Design review: a minibinder against a YbhB/YbcL family protein

The target, a YbhB/YbcL family Raf kinase inhibitor-like protein, has the sequence MPETANDFIIYSKVIVNGGKIPAKYTCDGEDISPQLSWSGAPAGTVSYALIVDDPDAPGKEFTHWVVYNLPADMVELEEGMAAFEIIKKGGSQGKNDLGMQGYGGPCPPKGKPHRYRFRIYALDTKLDLPSGVTKNNVMSLMKRHILAEAGIVGLYKRV

The starting design, an 83-residue helical minibinder, has the sequence DEELDKKLKEVAEIVKELAKKGKMDKKIAKQVIKILKEIKEAGNDGEKILELLKEIYSLVDYKNKKLIENLRKLTRYVRKVYN

Predicted starting complex, target first:
């Protein structure tokens, strides 16, 4: 059996770590969320948070997706998550930097590819947050509750 | 921009319908219609249009599924064309 401390992983049927994000999941396509799966959460996990952002955006990081309070037994988000504040199977979606709740896909300025970080956090608590929260609200509250973190990076370039 | 005008009109009609049916507060509907007009008057200023769209998202109820879907289509169009 593996005895590594880092067996918490996130992966996707449609995005390989370091690979290109298909246009379907961007402003150049259907602009829907990609499928994501994770496994290997530490004992004591009560909930998950998922943050998607672009550290290469002009000025400051641009947040594309904020998800929190996903149930401990959840291991997947399906493709095309509806833009509802409350997720039927558990969890909540906050505001991205377009001002809307849910996923907003890559839409970088034409030119250099941008890195899009899909990061999941296993937490030892649920977060007591109102609706309409931002990445910074979630990050601030989860800081002392992170049991593990995992991520993949997708690349997207507009021509 | 005929496509922008079409999408703005589609959103405006959904807002008016929601207000008529009592599914949206009439003051909020009026504010959203005003902002849609401001978007039309913004010309090709993508940054201004996106800021105006953020204002609309702060006013509307995400339970209004048809409205949200059309606002997202409008936002995607603006991002694709004006950025």

The site is mostly loops, including target residues Cys27 to Asp31, Asp97 to Cys107, a patch around Ala83, and Arg158. The binder meets it with helices 3 and 4 and the loop between them. All structures and binding effects here, however plausible, are computed and not measured. Each variant is built on and compared with the reference, the best design so far, which begins as the starting design.

Variant 1. With tyrosine 57 changed to leucine and arginine 79 to leucine, the binder is predicted to perform worse than the reference. On helix 3, Leu57 keeps contact with target Met100 but not Gly99. On helix 4, Leu79 still lies against target Leu98 and Cys107 but cannot make arginine's hydrogen bond to the Gly105 backbone. Binder Lys54 and Tyr62 also lose hydrogen bonds, and new contacts from Arg72 and Thr75 apparently do not compensate.

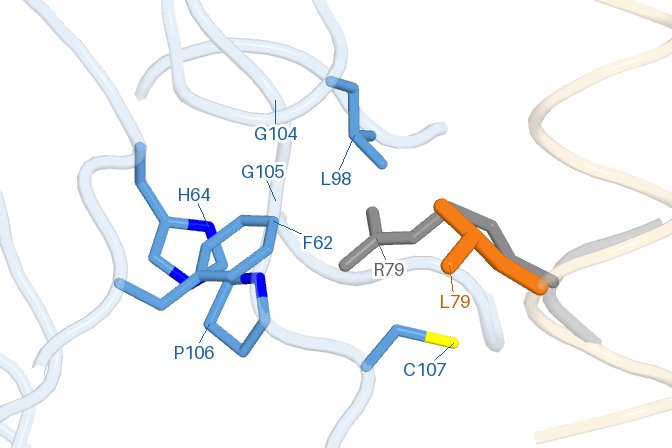
Arginine 79 to leucine near target Leu98, Gly105 and Cys107, with the old side chain gray, the new one orange and target residues blue. Dashes in these pictures mark polar contacts in a single prediction; the description keeps to bonds found in a majority of the models.

Variant 2. When it comes to tyrosine 57 to glutamate and lysine 65 to glutamine, predicted binding gets far worse. The model cannot place this binder reliably. In the reference, Tyr57 covers target Gly99 and Met100, while Lys65, on helix 4, touches target Phe84. A carboxylate on that largely nonpolar patch may be costly, though either change could be responsible.

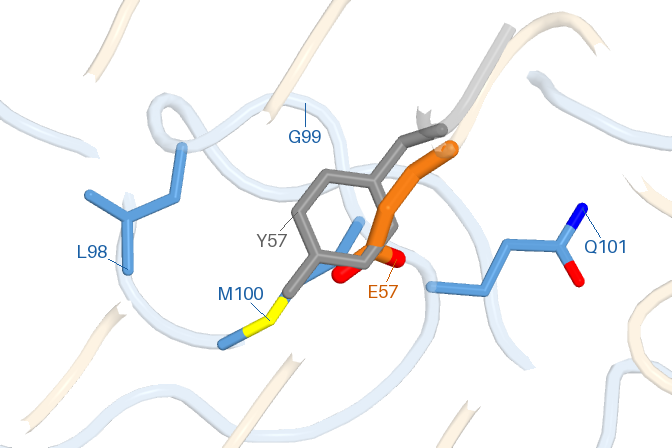
Tyrosine 57 to glutamate, overlaid on the reference pose beside target Leu98 to Gln101.

Variant 3. If tyrosine 57 to phenylalanine and arginine 76 to aspartate are introduced, the computed verdict is severe impairment. No dependable complex emerges. Phe57 drops only a hydroxyl, whereas Asp76 replaces a helix 4 arginine that rests on target Cys27 and Asp31 and hydrogen-bonds to the Gly29 and Glu30 backbone. Repulsion from this acidic loop is a likely, but unproven, cause.

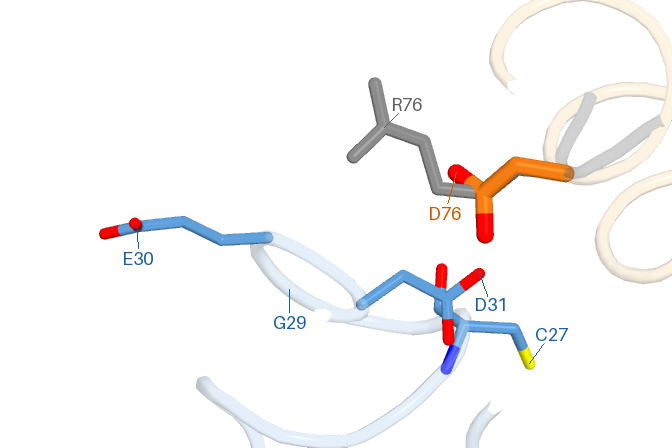
Arginine 76 to aspartate, overlaid on the reference pose beside target Cys27, Gly29, Glu30 and Asp31.

Variant 4. For lysine 80 to tyrosine and asparagine 83 to serine, the consequence is that modelled binding worsens sharply. In the reference, the backbone of Lys80, late in helix 4, hydrogen-bonds to target Arg158, which the binder's terminal Asn83 only grazes. A rigid ring may fit poorly here, but these sparse contacts do not explain the loss, and the variant has no trustworthy pose to inspect.

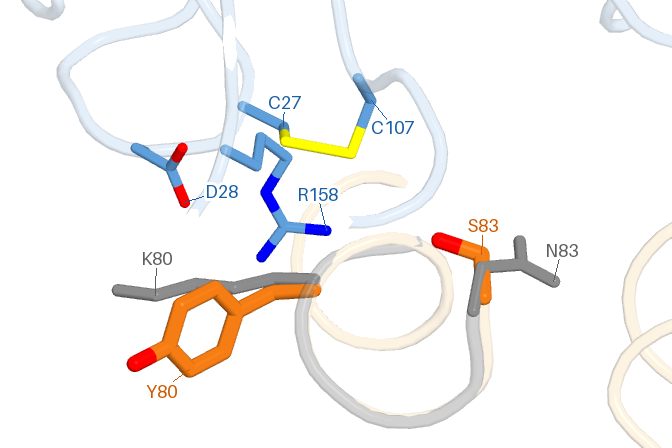
Lysine 80 to tyrosine and asparagine 83 to serine, overlaid on the reference pose near target Cys27, Asp28, Cys107 and Arg158.

Variant 5. What lysine 54 to phenylalanine and threonine 75 to serine do is greatly reduce predicted binding. The binder's placement becomes uncertain. Lys54, on helix 3, lays its chain against target Leu98 and donates a hydrogen bond to the Asp97 backbone, which a phenyl ring cannot do. Thr75, on helix 4, only brushes Leu98, so position 54 is the likelier suspect.

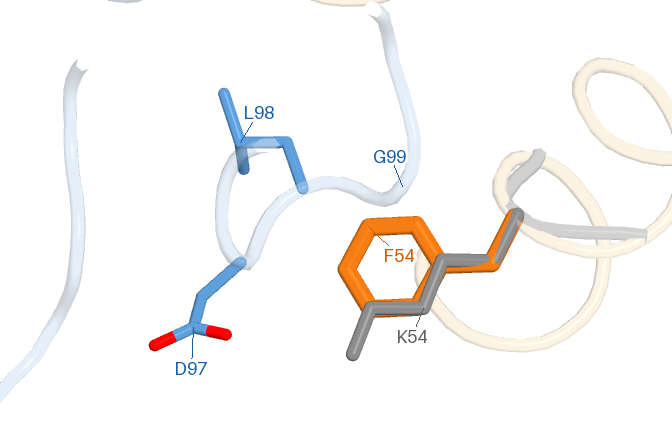
Lysine 54 to phenylalanine, overlaid on the reference pose beside target Asp97, Leu98 and Gly99.

Variant 6. Here is the call for tyrosine 57 to methionine and arginine 72 to glutamine: predicted binding is down. Met57 preserves the contacts with target Gly99 and Met100. On helix 4, the shorter Gln72 keeps Met100 but gives up target Ala83 and the hydrogen bond to the Tyr103 backbone, suggesting that reach matters. Binder Tyr62 and Lys80 also lose hydrogen bonds, although Arg76 gains one.

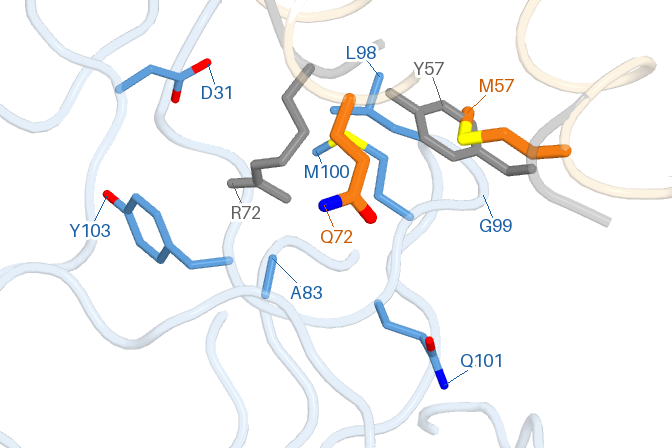
Arginine 72 to glutamine and tyrosine 57 to methionine, with target Ala83, Gly99, Met100 and Tyr103.

Variant 7. Carrying glutamate 38 to glutamine and lysine 80 to arginine, the binder is predicted to perform better than the reference. Arg80 retains the backbone hydrogen bond to target Arg158 and adds contact with Cys27; its longer, still positive side chain may suit the edge of the acidic loop. Position 38, on helix 2, makes no lasting target contact, but removing its negative charge could also help. Both changes carry forward in the new reference.

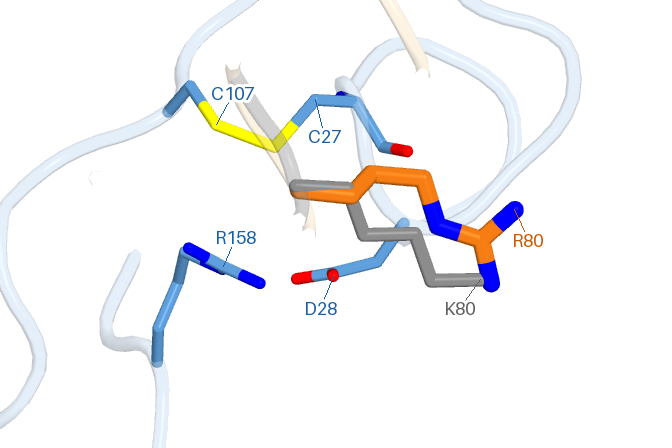
Lysine 80 to arginine, with target Cys27, Asp28, Cys107 and Arg158.

Variant 8. As for tyrosine 62 to aspartate and asparagine 83 to alanine, computed binding gets much worse. Tyr62, in the loop between helices 3 and 4, lies on target Met100 and Gln101 and hydrogen-bonds to the Gln101 backbone. Asp62 bonds to Gln101 but loses the packing. Binder Ala83 forfeits the hydrogen bond that Asn83 now makes to the target Cys107 backbone, and binder Arg72 leaves target Ala83. Weakening both ends of the interface may account for the size of the drop.

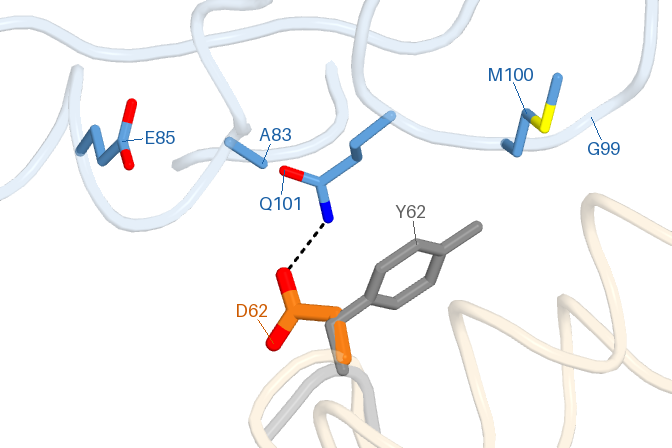
Tyrosine 62 to aspartate, with target Ala83, Glu85 and Gly99 to Gln101.

Variant 9. If lysine 65 to valine and arginine 80 to lysine are introduced, the predicted verdict is impairment. Val65 still touches target Phe84, and Lys80 keeps both Cys27 and Arg158, so the contacts offer no explanation. The Cys27 contact is evidently not unique to arginine. Arginine may still fit better, or valine, a poor helix former, may unsettle helix 4.

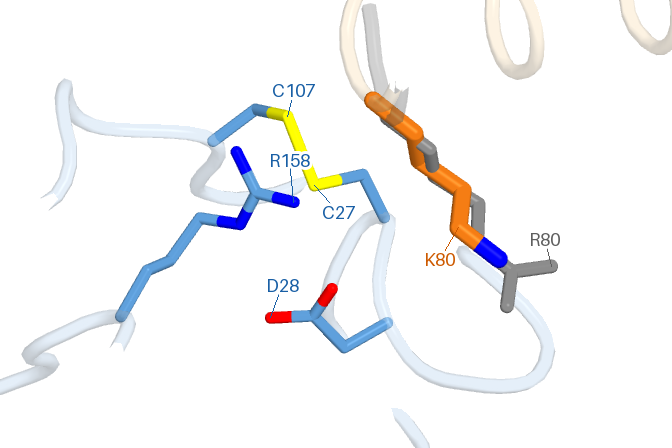
Arginine 80 to lysine, with target Cys27, Asp28, Cys107 and Arg158.

Variant 10. For lysine 30 to glutamate and tyrosine 57 to tryptophan, the consequence is that modelled binding improves. Trp57 covers the same target Gly99 and Met100, and its broad indole may sit well on the backbone that glycine leaves exposed. Binder Tyr62 trades Met100 for target Ala83 and Glu85. Binder position 30, on helix 2, has no stable target contact, though an indirect contribution remains possible. This variant, with both changes, becomes the reference.

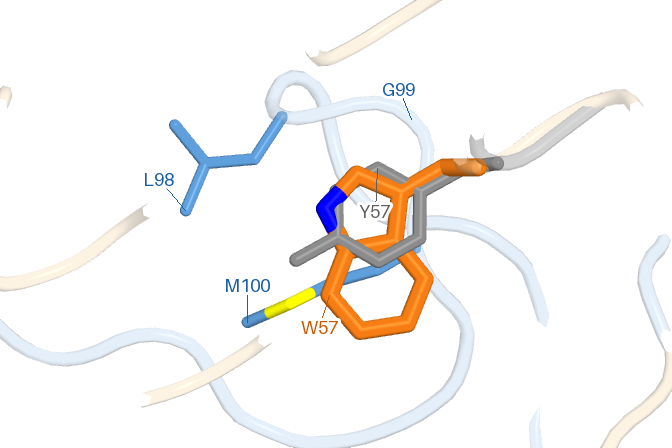
Tyrosine 57 to tryptophan, with target Leu98, Gly99 and Met100.

Variant 11. What glutamate 2 to proline and tryptophan 57 to phenylalanine do is reduce predicted binding. Position 2, on helix 1, stays off the interface, and Phe57 still meets target Gly99 and Met100. However, binder Tyr62 leaves target Ala83 and Glu85, and binder Arg72 loses a hydrogen bond that it makes in the reference to the Asp31 backbone. They bond instead to the Gly99 and Gln101 backbone, respectively, hinting that the smaller ring seats the binder differently.

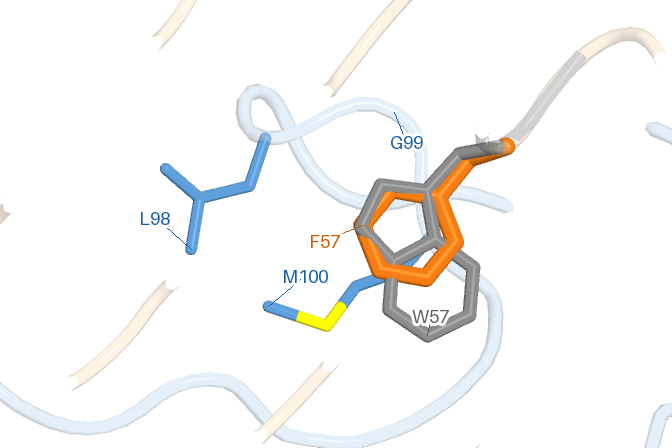
Tryptophan 57 to phenylalanine, with target Leu98, Gly99 and Met100.

Variant 12. The call for arginine 76 to methionine and arginine 79 to lysine is that computed binding is down. Met76 keeps target Cys27 and Asp31 and adds Leu98, but loses the hydrogen bond to the Gly29 backbone. Lys79 keeps its packing and charge yet misses the Gly105 backbone. Even with a new salt bridge from binder Arg72 to Asp31, packing seems a poor substitute for these two bonds.

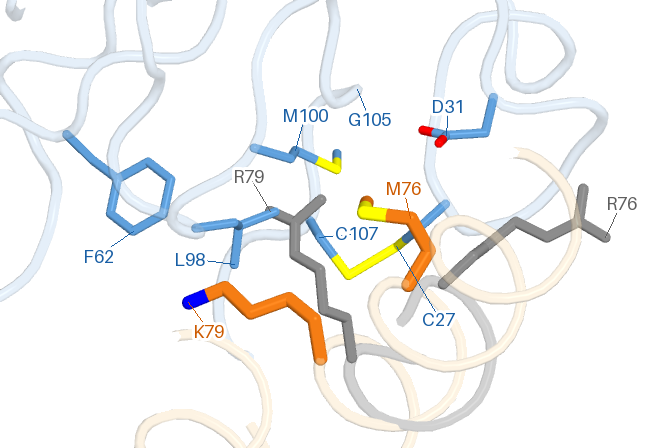
Arginine 76 to methionine and arginine 79 to lysine, with target Cys27, Asp31, Leu98, Gly105 and Cys107.

Variant 13. With arginine 72 changed to glutamine and arginine 79 to histidine, the binder is expected to perform worse than the reference. Gln72 stays on target Met100 but exchanges hydrogen bonds to the Asp31 and Tyr103 backbone for one to Gln101. His79 adds contact with target Phe62 while losing the Gly105 bond, as leucine and lysine do. The shorter side chains probably cannot span the same gaps.

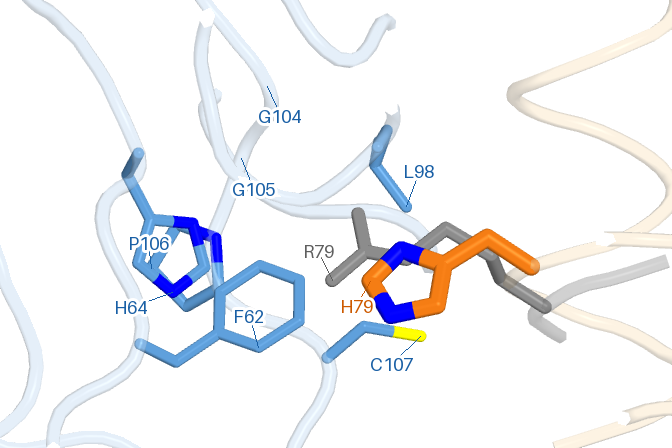
Arginine 79 to histidine, with target Phe62, His64, Leu98, Gly105 and Cys107.

Variant 14. When it comes to glutamate 30 to lysine and tryptophan 57 to phenylalanine, predicted binding gets worse. Binder position 30 remains off the interface, and Phe57 keeps target Gly99 and Met100. As in variant 11, binder Tyr62 loses target Ala83 and Glu85, and Arg72 swaps the Asp31 backbone for that of Gln101. The same shift beside two different companion changes points toward position 57, without isolating it.

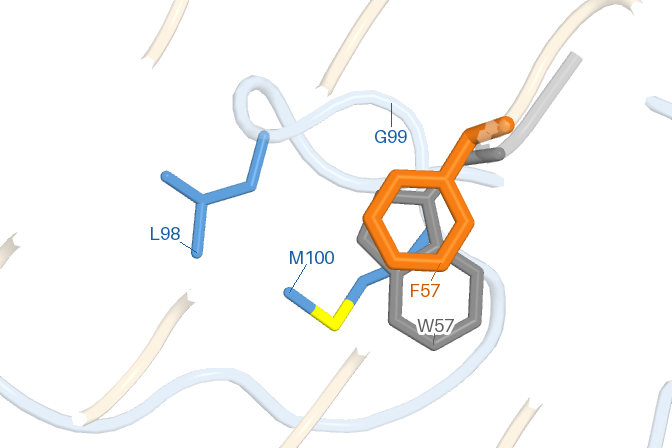
Tryptophan 57 to phenylalanine, shown beside target Leu98 to Met100.

Variant 15. If arginine 72 to tyrosine and arginine 80 to glutamine are introduced, the modelled verdict is heavy impairment. Like glutamine, Tyr72 keeps target Met100 and bonds to the Gln101 backbone instead of Asp31 and Tyr103. Gln80 retains the Arg158 bond and replaces packing on Cys27 with a hydrogen bond to its backbone. Binder Arg79 gains a salt bridge to Asp31, but Lys54 loses its Asp97 bond. Removing two positive charges near an acidic loop plausibly adds to the cost.

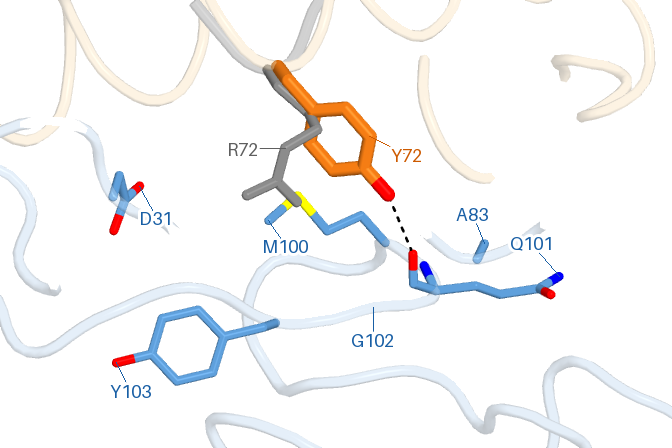
Arginine 72 to tyrosine, with target Asp31, Ala83, Met100, Gln101 and Tyr103.

The best design overall is variant 10, which is predicted to bind far better than the start and has a confidently modelled interface. It carries lysine 30 to glutamate, glutamate 38 to glutamine, tyrosine 57 to tryptophan and lysine 80 to arginine.

Its sequence is DEELDKKLKEVAEIVKELAKKGKMDKKIAEQVIKILKQIKEAGNDGEKILELLKEIWSLVDYKNKKLIENLRKLTRYVRRVYN

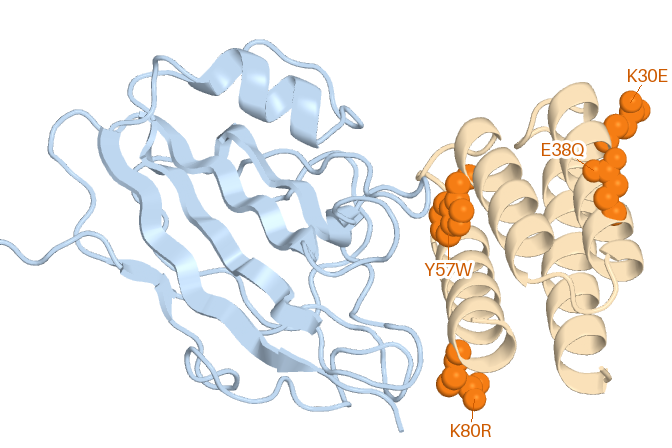
The final complex, with the target pale blue, the binder pale orange and side chains that differ from the start as orange spheres.

The predictions favor a binder that covers the target's Leu98 to Gln101 loop and hydrogen-bonds to exposed backbone with long, positive side chains. For coverage, they favor tryptophan at binder position 57, over target Gly99 and Met100, and tyrosine at 62, against Gln101, Ala83 and Glu85. For backbone bonds, they favor Lys54 to target Asp97, Arg72 to Asp31 and Tyr103, Arg76 to Gly29, Arg79 to Gly105, and Asn83 to Cys107. Arginine is also preferred at 80, beside target Cys27 and Arg158, and lysine is best left at 65.

Because changes come in pairs, individual preferences remain inferences. The predictions argue against acidic residues at binder positions 57, 62 and 76, rings at 54, 72 and 80, and trading a helix 4 arginine for packing alone.